Scientist: The target is a cytoplasmic protein from unclassified Bacillota, or possibly one domain of it: MRVAVSVFDLHIPGVTSLKGKRKVIKSLIHRLRNRFNLSVSEIGYQDLWQRAELGMAVVCYNGAGTDSILEQIFTFIEAENGIEIIATRSEHY

The starting design is an 86-residue minibinder: QRYSKFIRTILKLAKKYSKKMEEVAKGSKKDIKKLDKLNDAWAKEAAEEWQKNKKNLSKEEKNQFYDIEPAMQKAYEAAYAKLESK

How does it sit?

Colleague: All the structures and outcomes here come from a structure prediction model, so real binding may differ. The binder's Trp50, in helix 2, lies against the target's His11, Pro13 and Glu84, and its loop residue Lys54 forms a salt bridge with that glutamate. From helix 3, Phe65 and Tyr66 cover the target's His11, with Tyr66 also reaching Ile86, and Glu69 rests on the target's Gln50. The binder's Asn39, Gln73 and Tyr76 gather around the target's Trp49, and Gln73 hydrogen-bonds to the backbone of that loop at Asp47 and Trp49.

Scientist: What does Lys33Pro + Glu77Gln do to the binder?

Colleague: It gives a large predicted gain and becomes the parent sequence. Position 33 in helix 2 has no lasting target contact, and position 77 in helix 3 only grazes the target's Trp49 before and after. Elsewhere, the binder's Trp50 gains a hydrogen bond to the target's Glu84, and Glu69 now packs against and hydrogen-bonds to the target's His11. The pair may act indirectly, by adjusting how the helices sit.

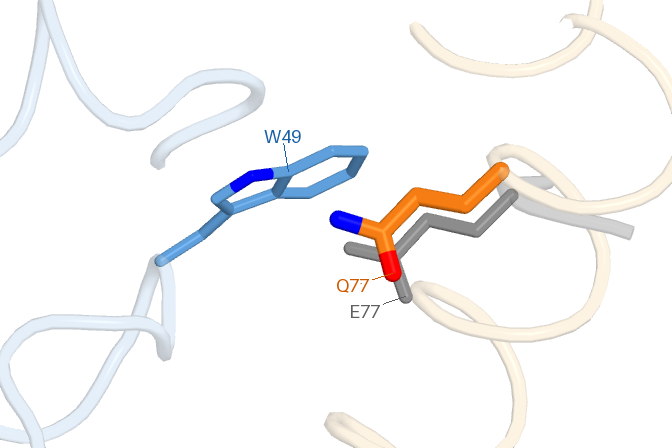
Glu77Gln beside the target's Trp49, with the old side chain gray, the new one orange and target residues blue. These views use one predicted model apiece and draw its polar contacts as dashes; the text counts only contacts that most of the models share.

Scientist: And Ala47Asp + Tyr66Trp + Pro70Asp?

Colleague: That mutant comes out far behind in the prediction, with no reliable docking. Ala47 and Pro70 lay at the edge of the target's Gly14 and Leu48, respectively, where charged aspartates may be hard to accommodate. Tryptophan could also be too bulky for Tyr66's place on the target's His11 and Ile86.

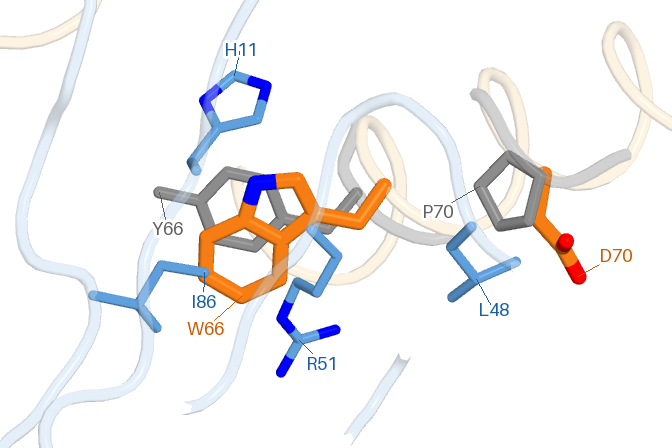
Tyr66Trp and Pro70Asp with the target's His11, Leu48, Arg51 and Ile86.

Scientist: How about Lys54Met + Gln73His + Tyr76Phe?

Colleague: Predicted binding is sharply reduced, and the binder's position becomes uncertain. Methionine cannot form a salt bridge with the target's Glu84, and histidine may not reproduce glutamine's backbone hydrogen bonds. Phenylalanine keeps the ring that lay on the target's Trp49, but its own effect cannot be separated out.

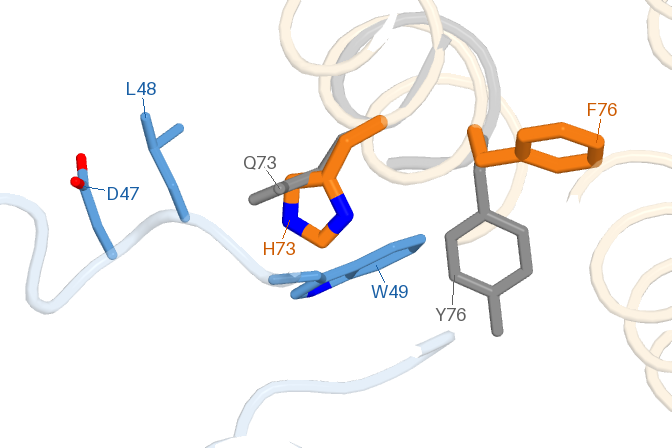
Gln73His and Tyr76Phe, laid onto the parent's pose, near the target's Asp47, Leu48 and Trp49.

Scientist: What happens with Phe65Leu + Tyr66Ile + Pro70Gln?

Colleague: There is a predicted loss. Both aliphatic replacements still meet the target's His11, and Gln70 packs against its Leu48. However, the binder's Trp50 leaves His11, Gln73 leaves Leu48, and Lys62 takes over the salt bridge from Lys54. The aromatic rings may help hold the surrounding contacts in register.

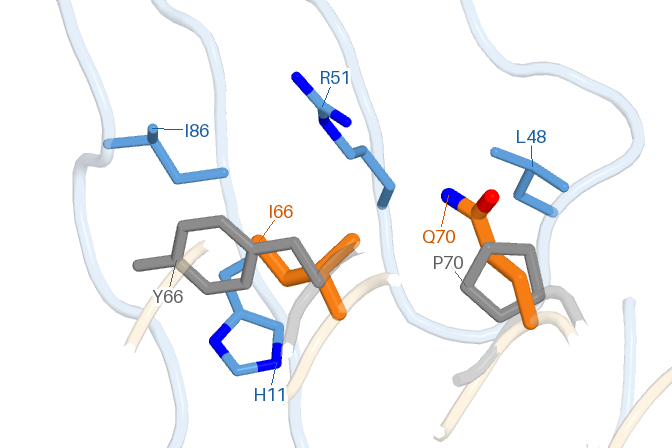
Tyr66Ile and Pro70Gln with the target's His11, Leu48, Arg51 and Ile86.

Scientist: And Glu22Arg + Asp40Glu + Pro70Ala?

Colleague: This one comes out ahead in the prediction and is the new parent sequence. The contacts don't show why: position 22 in helix 1 has no stable partner on the target, while 40 and 70 still just brush the target's Thr16 and Leu48. Alanine might steady helix 3, since proline lacks the backbone NH that a helix uses for hydrogen bonding.

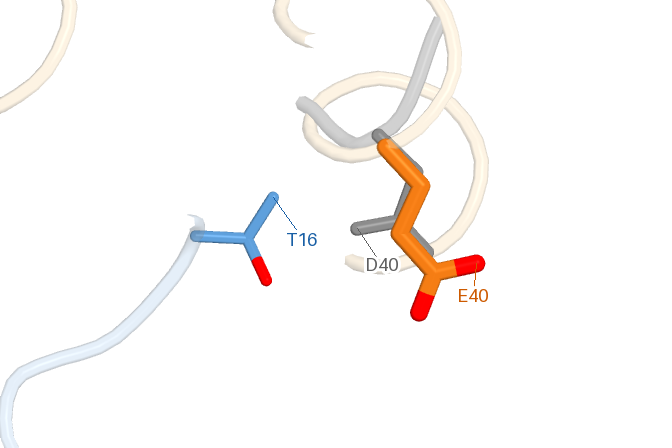
Asp40Glu next to the target's Thr16.

Scientist: What about Gln51Asn + Phe65His + Tyr80Leu?

Colleague: Predicted binding is reduced. His65 only skims the target's His11, where phenylalanine packed against it. The shorter Asn51 in helix 2 loses a faint contact with the target's Pro13, and position 80 makes no regular contact either way. The smaller, more polar ring at 65 is a plausible cause.

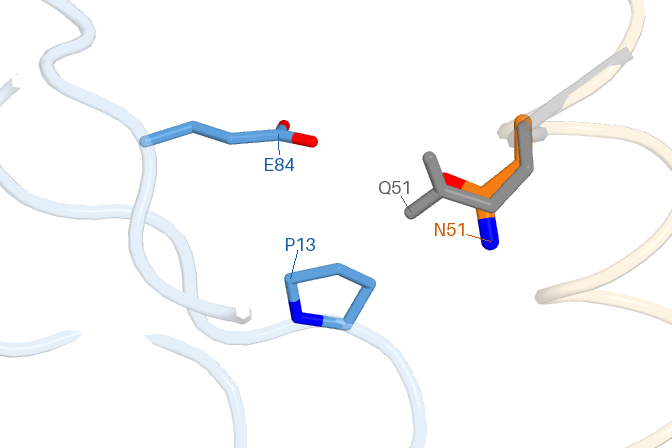
Gln51Asn near the target's Pro13 and Glu84.

Scientist: And Ile10Leu + Leu38Ala + Phe65His?

Colleague: The predicted loss is large. Again His65 makes only glancing contact with the target's His11. Positions 10 and 38, in helices 1 and 2, lie outside the interface, so changing those hydrophobic side chains may disturb the binder's own packing.

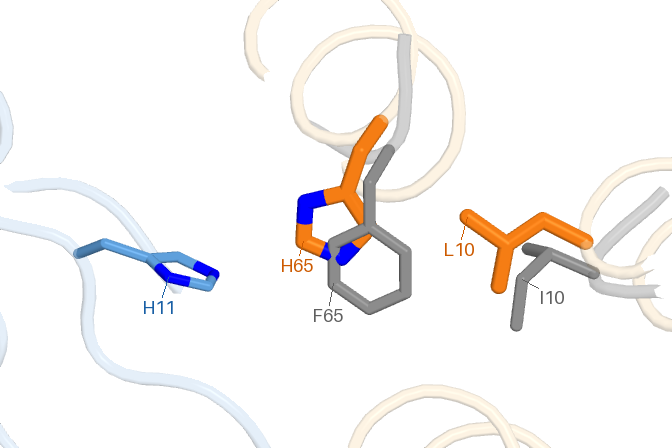
Phe65His and Ile10Leu, with the target's His11.

Scientist: How does Ile10Leu + Tyr80Leu + Ser85Ala fare?

Colleague: It falls behind the parent sequence in the prediction. None of these positions holds a contact with the target, so the interface offers no explanation. Since Ile10Leu and Tyr80Leu also accompanied Phe65His, the histidine cannot take all the blame for those losses.

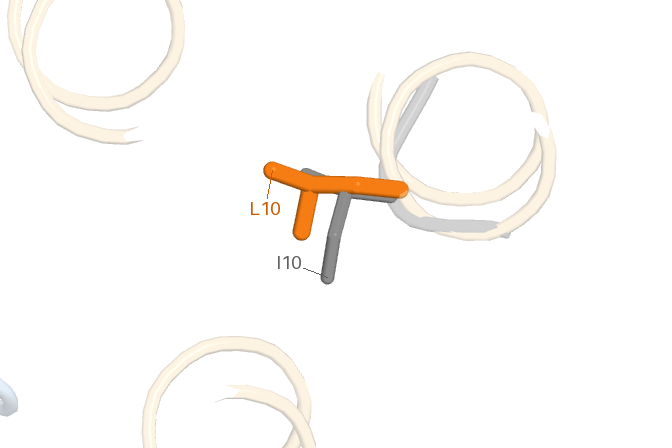
Ile10Leu, with no target residue close enough to draw.

Scientist: What of Gln51Asn + Ala75Val + Gln77Glu?

Colleague: Predicted binding is essentially unchanged, so the parent sequence stays. Asn51 still grazes the target's Glu84, Glu77 grazes its Trp49, and position 75 is outside the interface. Restoring Glu77 at no apparent cost hints that Pro33 mattered more in the earlier gain, though the accompanying substitutions leave that uncertain.

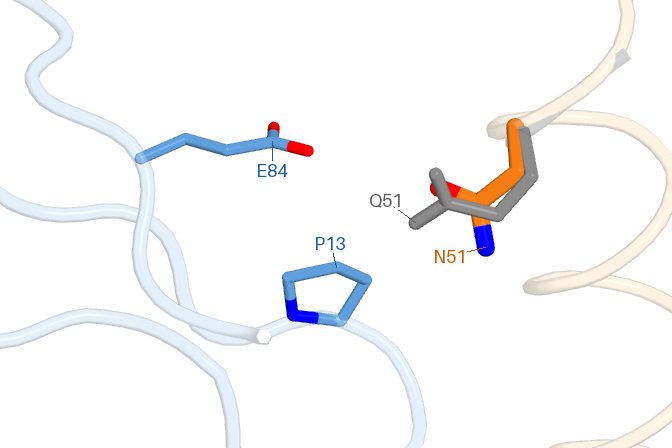
Gln51Asn alongside the target's Pro13 and Glu84.

Scientist: And Lys54His + Gln73Leu + Tyr76Met?

Colleague: A large predicted loss follows, without a dependable pose. Leucine's side chain cannot hydrogen-bond to the target's loop backbone. Histidine, shorter than lysine and mostly neutral, is probably a poor partner for the target's Glu84, and methionine offers its Trp49 no ring.

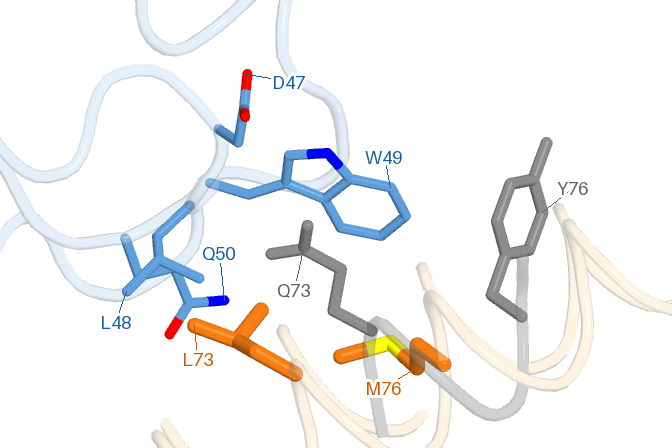
Gln73Leu and Tyr76Met by the target's Asp47, Leu48, Trp49 and Gln50.

Scientist: What does Asn39Asp + Phe65His + Tyr66His do?

Colleague: It lands far behind in the prediction, and the docking is unresolved. In the parent sequence, Asn39 hydrogen-bonds to the backbone of the target's Thr16 and packs against its Trp49. Aspartate adds charge there and cannot donate a hydrogen bond, while two histidines probably cover the target's His11 less well than the larger rings.

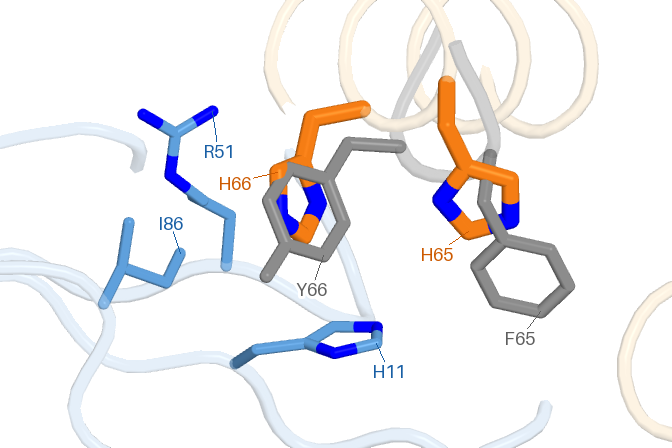
Tyr66His and Phe65His with the target's His11, Arg51 and Ile86.

Scientist: And Gln51Met + Glu69Lys + Gln73Leu?

Colleague: Predicted binding drops steeply, with no trustworthy placement. Lys69 reverses the charge of a residue that hydrogen-bonded to the target's His11, and Leu73 again gives up the backbone bonds. Either could be costly, whereas Gln51 had only light contact with the target's Pro13 and Glu84.

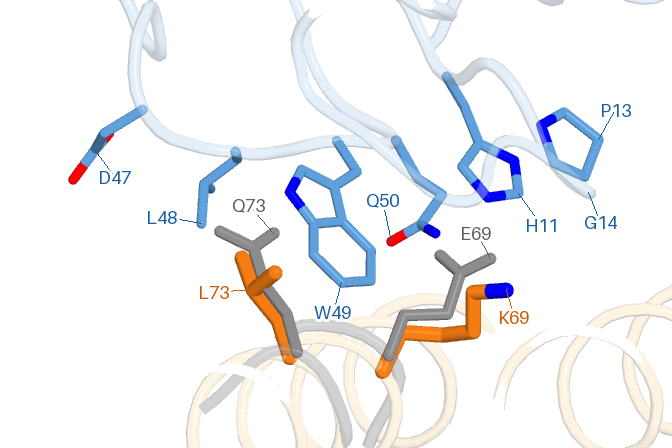
Gln73Leu and Glu69Lys, laid onto the parent's pose, with the target's His11, Pro13, Gly14 and Asp47 to Gln50.

Scientist: How about Ala43Lys + Lys54Glu + Gln73Glu?

Colleague: The predicted loss is heavy, and no clear pose emerges. Ala43 in helix 2 sat against the target's Gly14, probably leaving little room for lysine. Glu54 would repel the target's Glu84, and Glu73 keeps glutamine's shape but lacks the amide that can donate hydrogen bonds to backbone carbonyls.

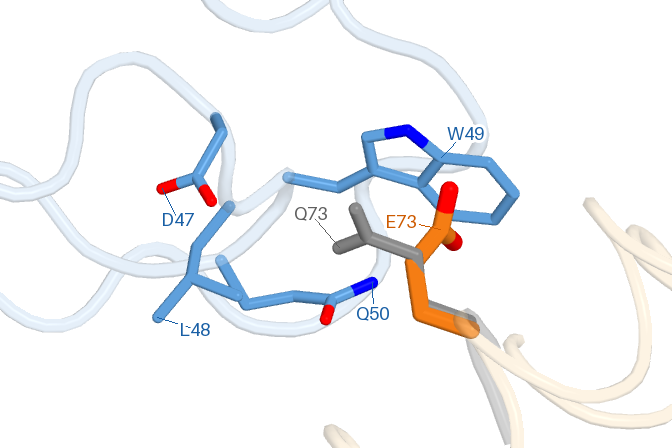
Gln73Glu, laid onto the parent's pose, beside the target's Asp47, Leu48, Trp49 and Gln50.

Scientist: And Glu40Asp + Ala75Lys?

Colleague: The prediction is about level, and neither substitution is kept. Asp40 hydrogen-bonds to the target's Thr16, which glutamate only brushed, and Lys75 finds no partner on the target. An extra hydrogen bond need not help, perhaps because water competes for it at the rim.

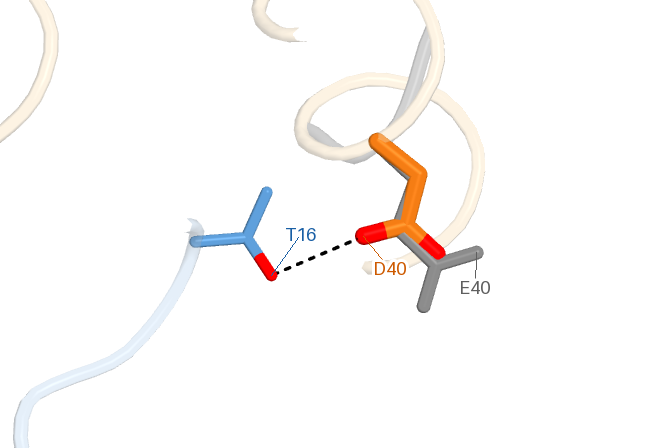
Glu40Asp beside the target's Thr16.

Scientist: What happens with Lys20Leu + Glu49Tyr + Asn53His?

Colleague: Predicted binding is improved, making this the parent sequence. Position 20 in helix 1 and positions 49 and 53 in helix 2 have no persistent target contact before or after. Better packing within the binder is possible, but the contacts leave the gain unexplained.

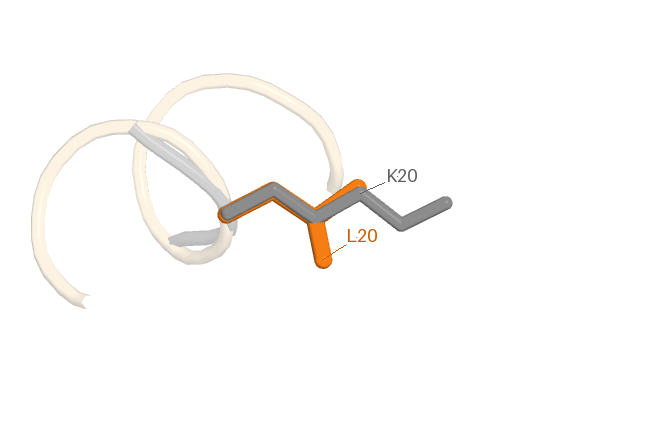
Lys20Leu, with no target residue near enough to show.

Scientist: And Lys54Gln + Phe65Ala + Tyr76Gly?

Colleague: That mutant trails badly in the prediction and has no convincing pose. It removes the charge facing the target's Glu84 and the rings against its His11 and Trp49, all at once. Glycine may also loosen helix 3.

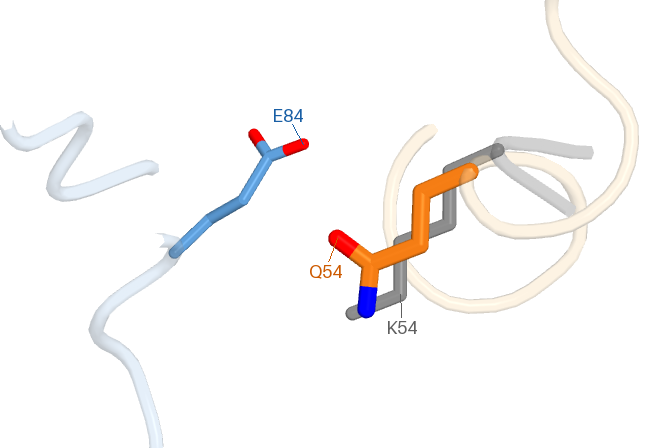
Lys54Gln opposite the target's Glu84.

Scientist: What about Glu40Met + Ala47Gly + Glu69Gln?

Colleague: It brings a large predicted loss. Met40 no longer brushes the target's Thr16, and Gly47 loses alanine's packing on the target's Pro13. Gln69 keeps the hydrogen bond to the target's His11 and the contact with its Gln50, but stops packing against His11. Small packing contacts may therefore matter even when a hydrogen bond survives.

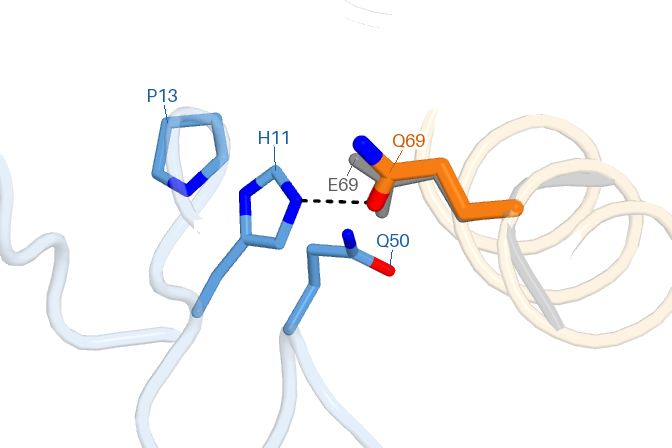
Glu69Gln with the target's His11, Pro13 and Gln50.

Scientist: Which design is best overall?

Colleague: The one carrying Lys20Leu + Glu22Arg + Lys33Pro + Asp40Glu + Glu49Tyr + Asn53His + Pro70Ala + Glu77Gln, which has a confidently modelled interface and comes out far ahead of the start in the prediction: QRYSKFIRTILKLAKKYSKLMREVAKGSKKDIPKLDKLNEAWAKEAAEYWQKHKKNLSKEEKNQFYDIEAAMQKAYQAAYAKLESK

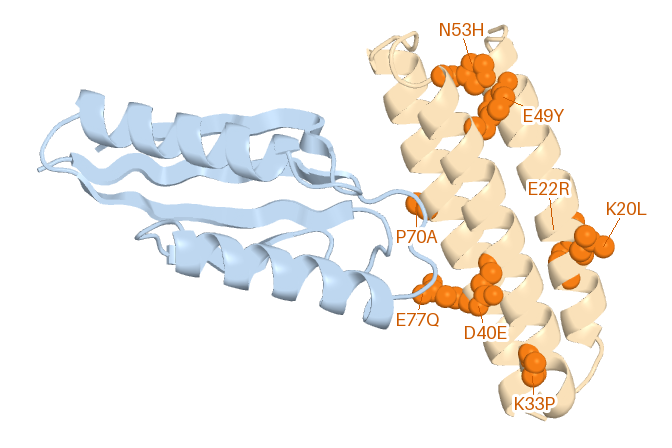
The final complex, with the target pale blue, the binder pale orange and side chains that differ from the start as orange spheres.

Scientist: So what does this target want from a binder?

Colleague: The predictions favor aromatic Trp50, Phe65 and Tyr66 around the target's His11, with Glu69 hydrogen-bonding to it. The target's Glu84 takes a positive Lys54, plus hydrogen bonds from Trp50 and Gln51, though asparagine seems tolerated at 51. Around the target's Trp49, they favor the ring of Tyr76 and the neutral amides of Asn39 and Gln73, which bond to target backbone. Small alanines at 43 and 47 fit against the target's Gly14 and Pro13.

They argue against shrinking those rings, removing or reversing the charges at 54 and 69, replacing Gln73, or putting charge where those alanines sit. Since substitutions came in groups, these individual roles remain inferences. Every predicted gain left that central set of residues intact and changed only positions at the rim or away from the target.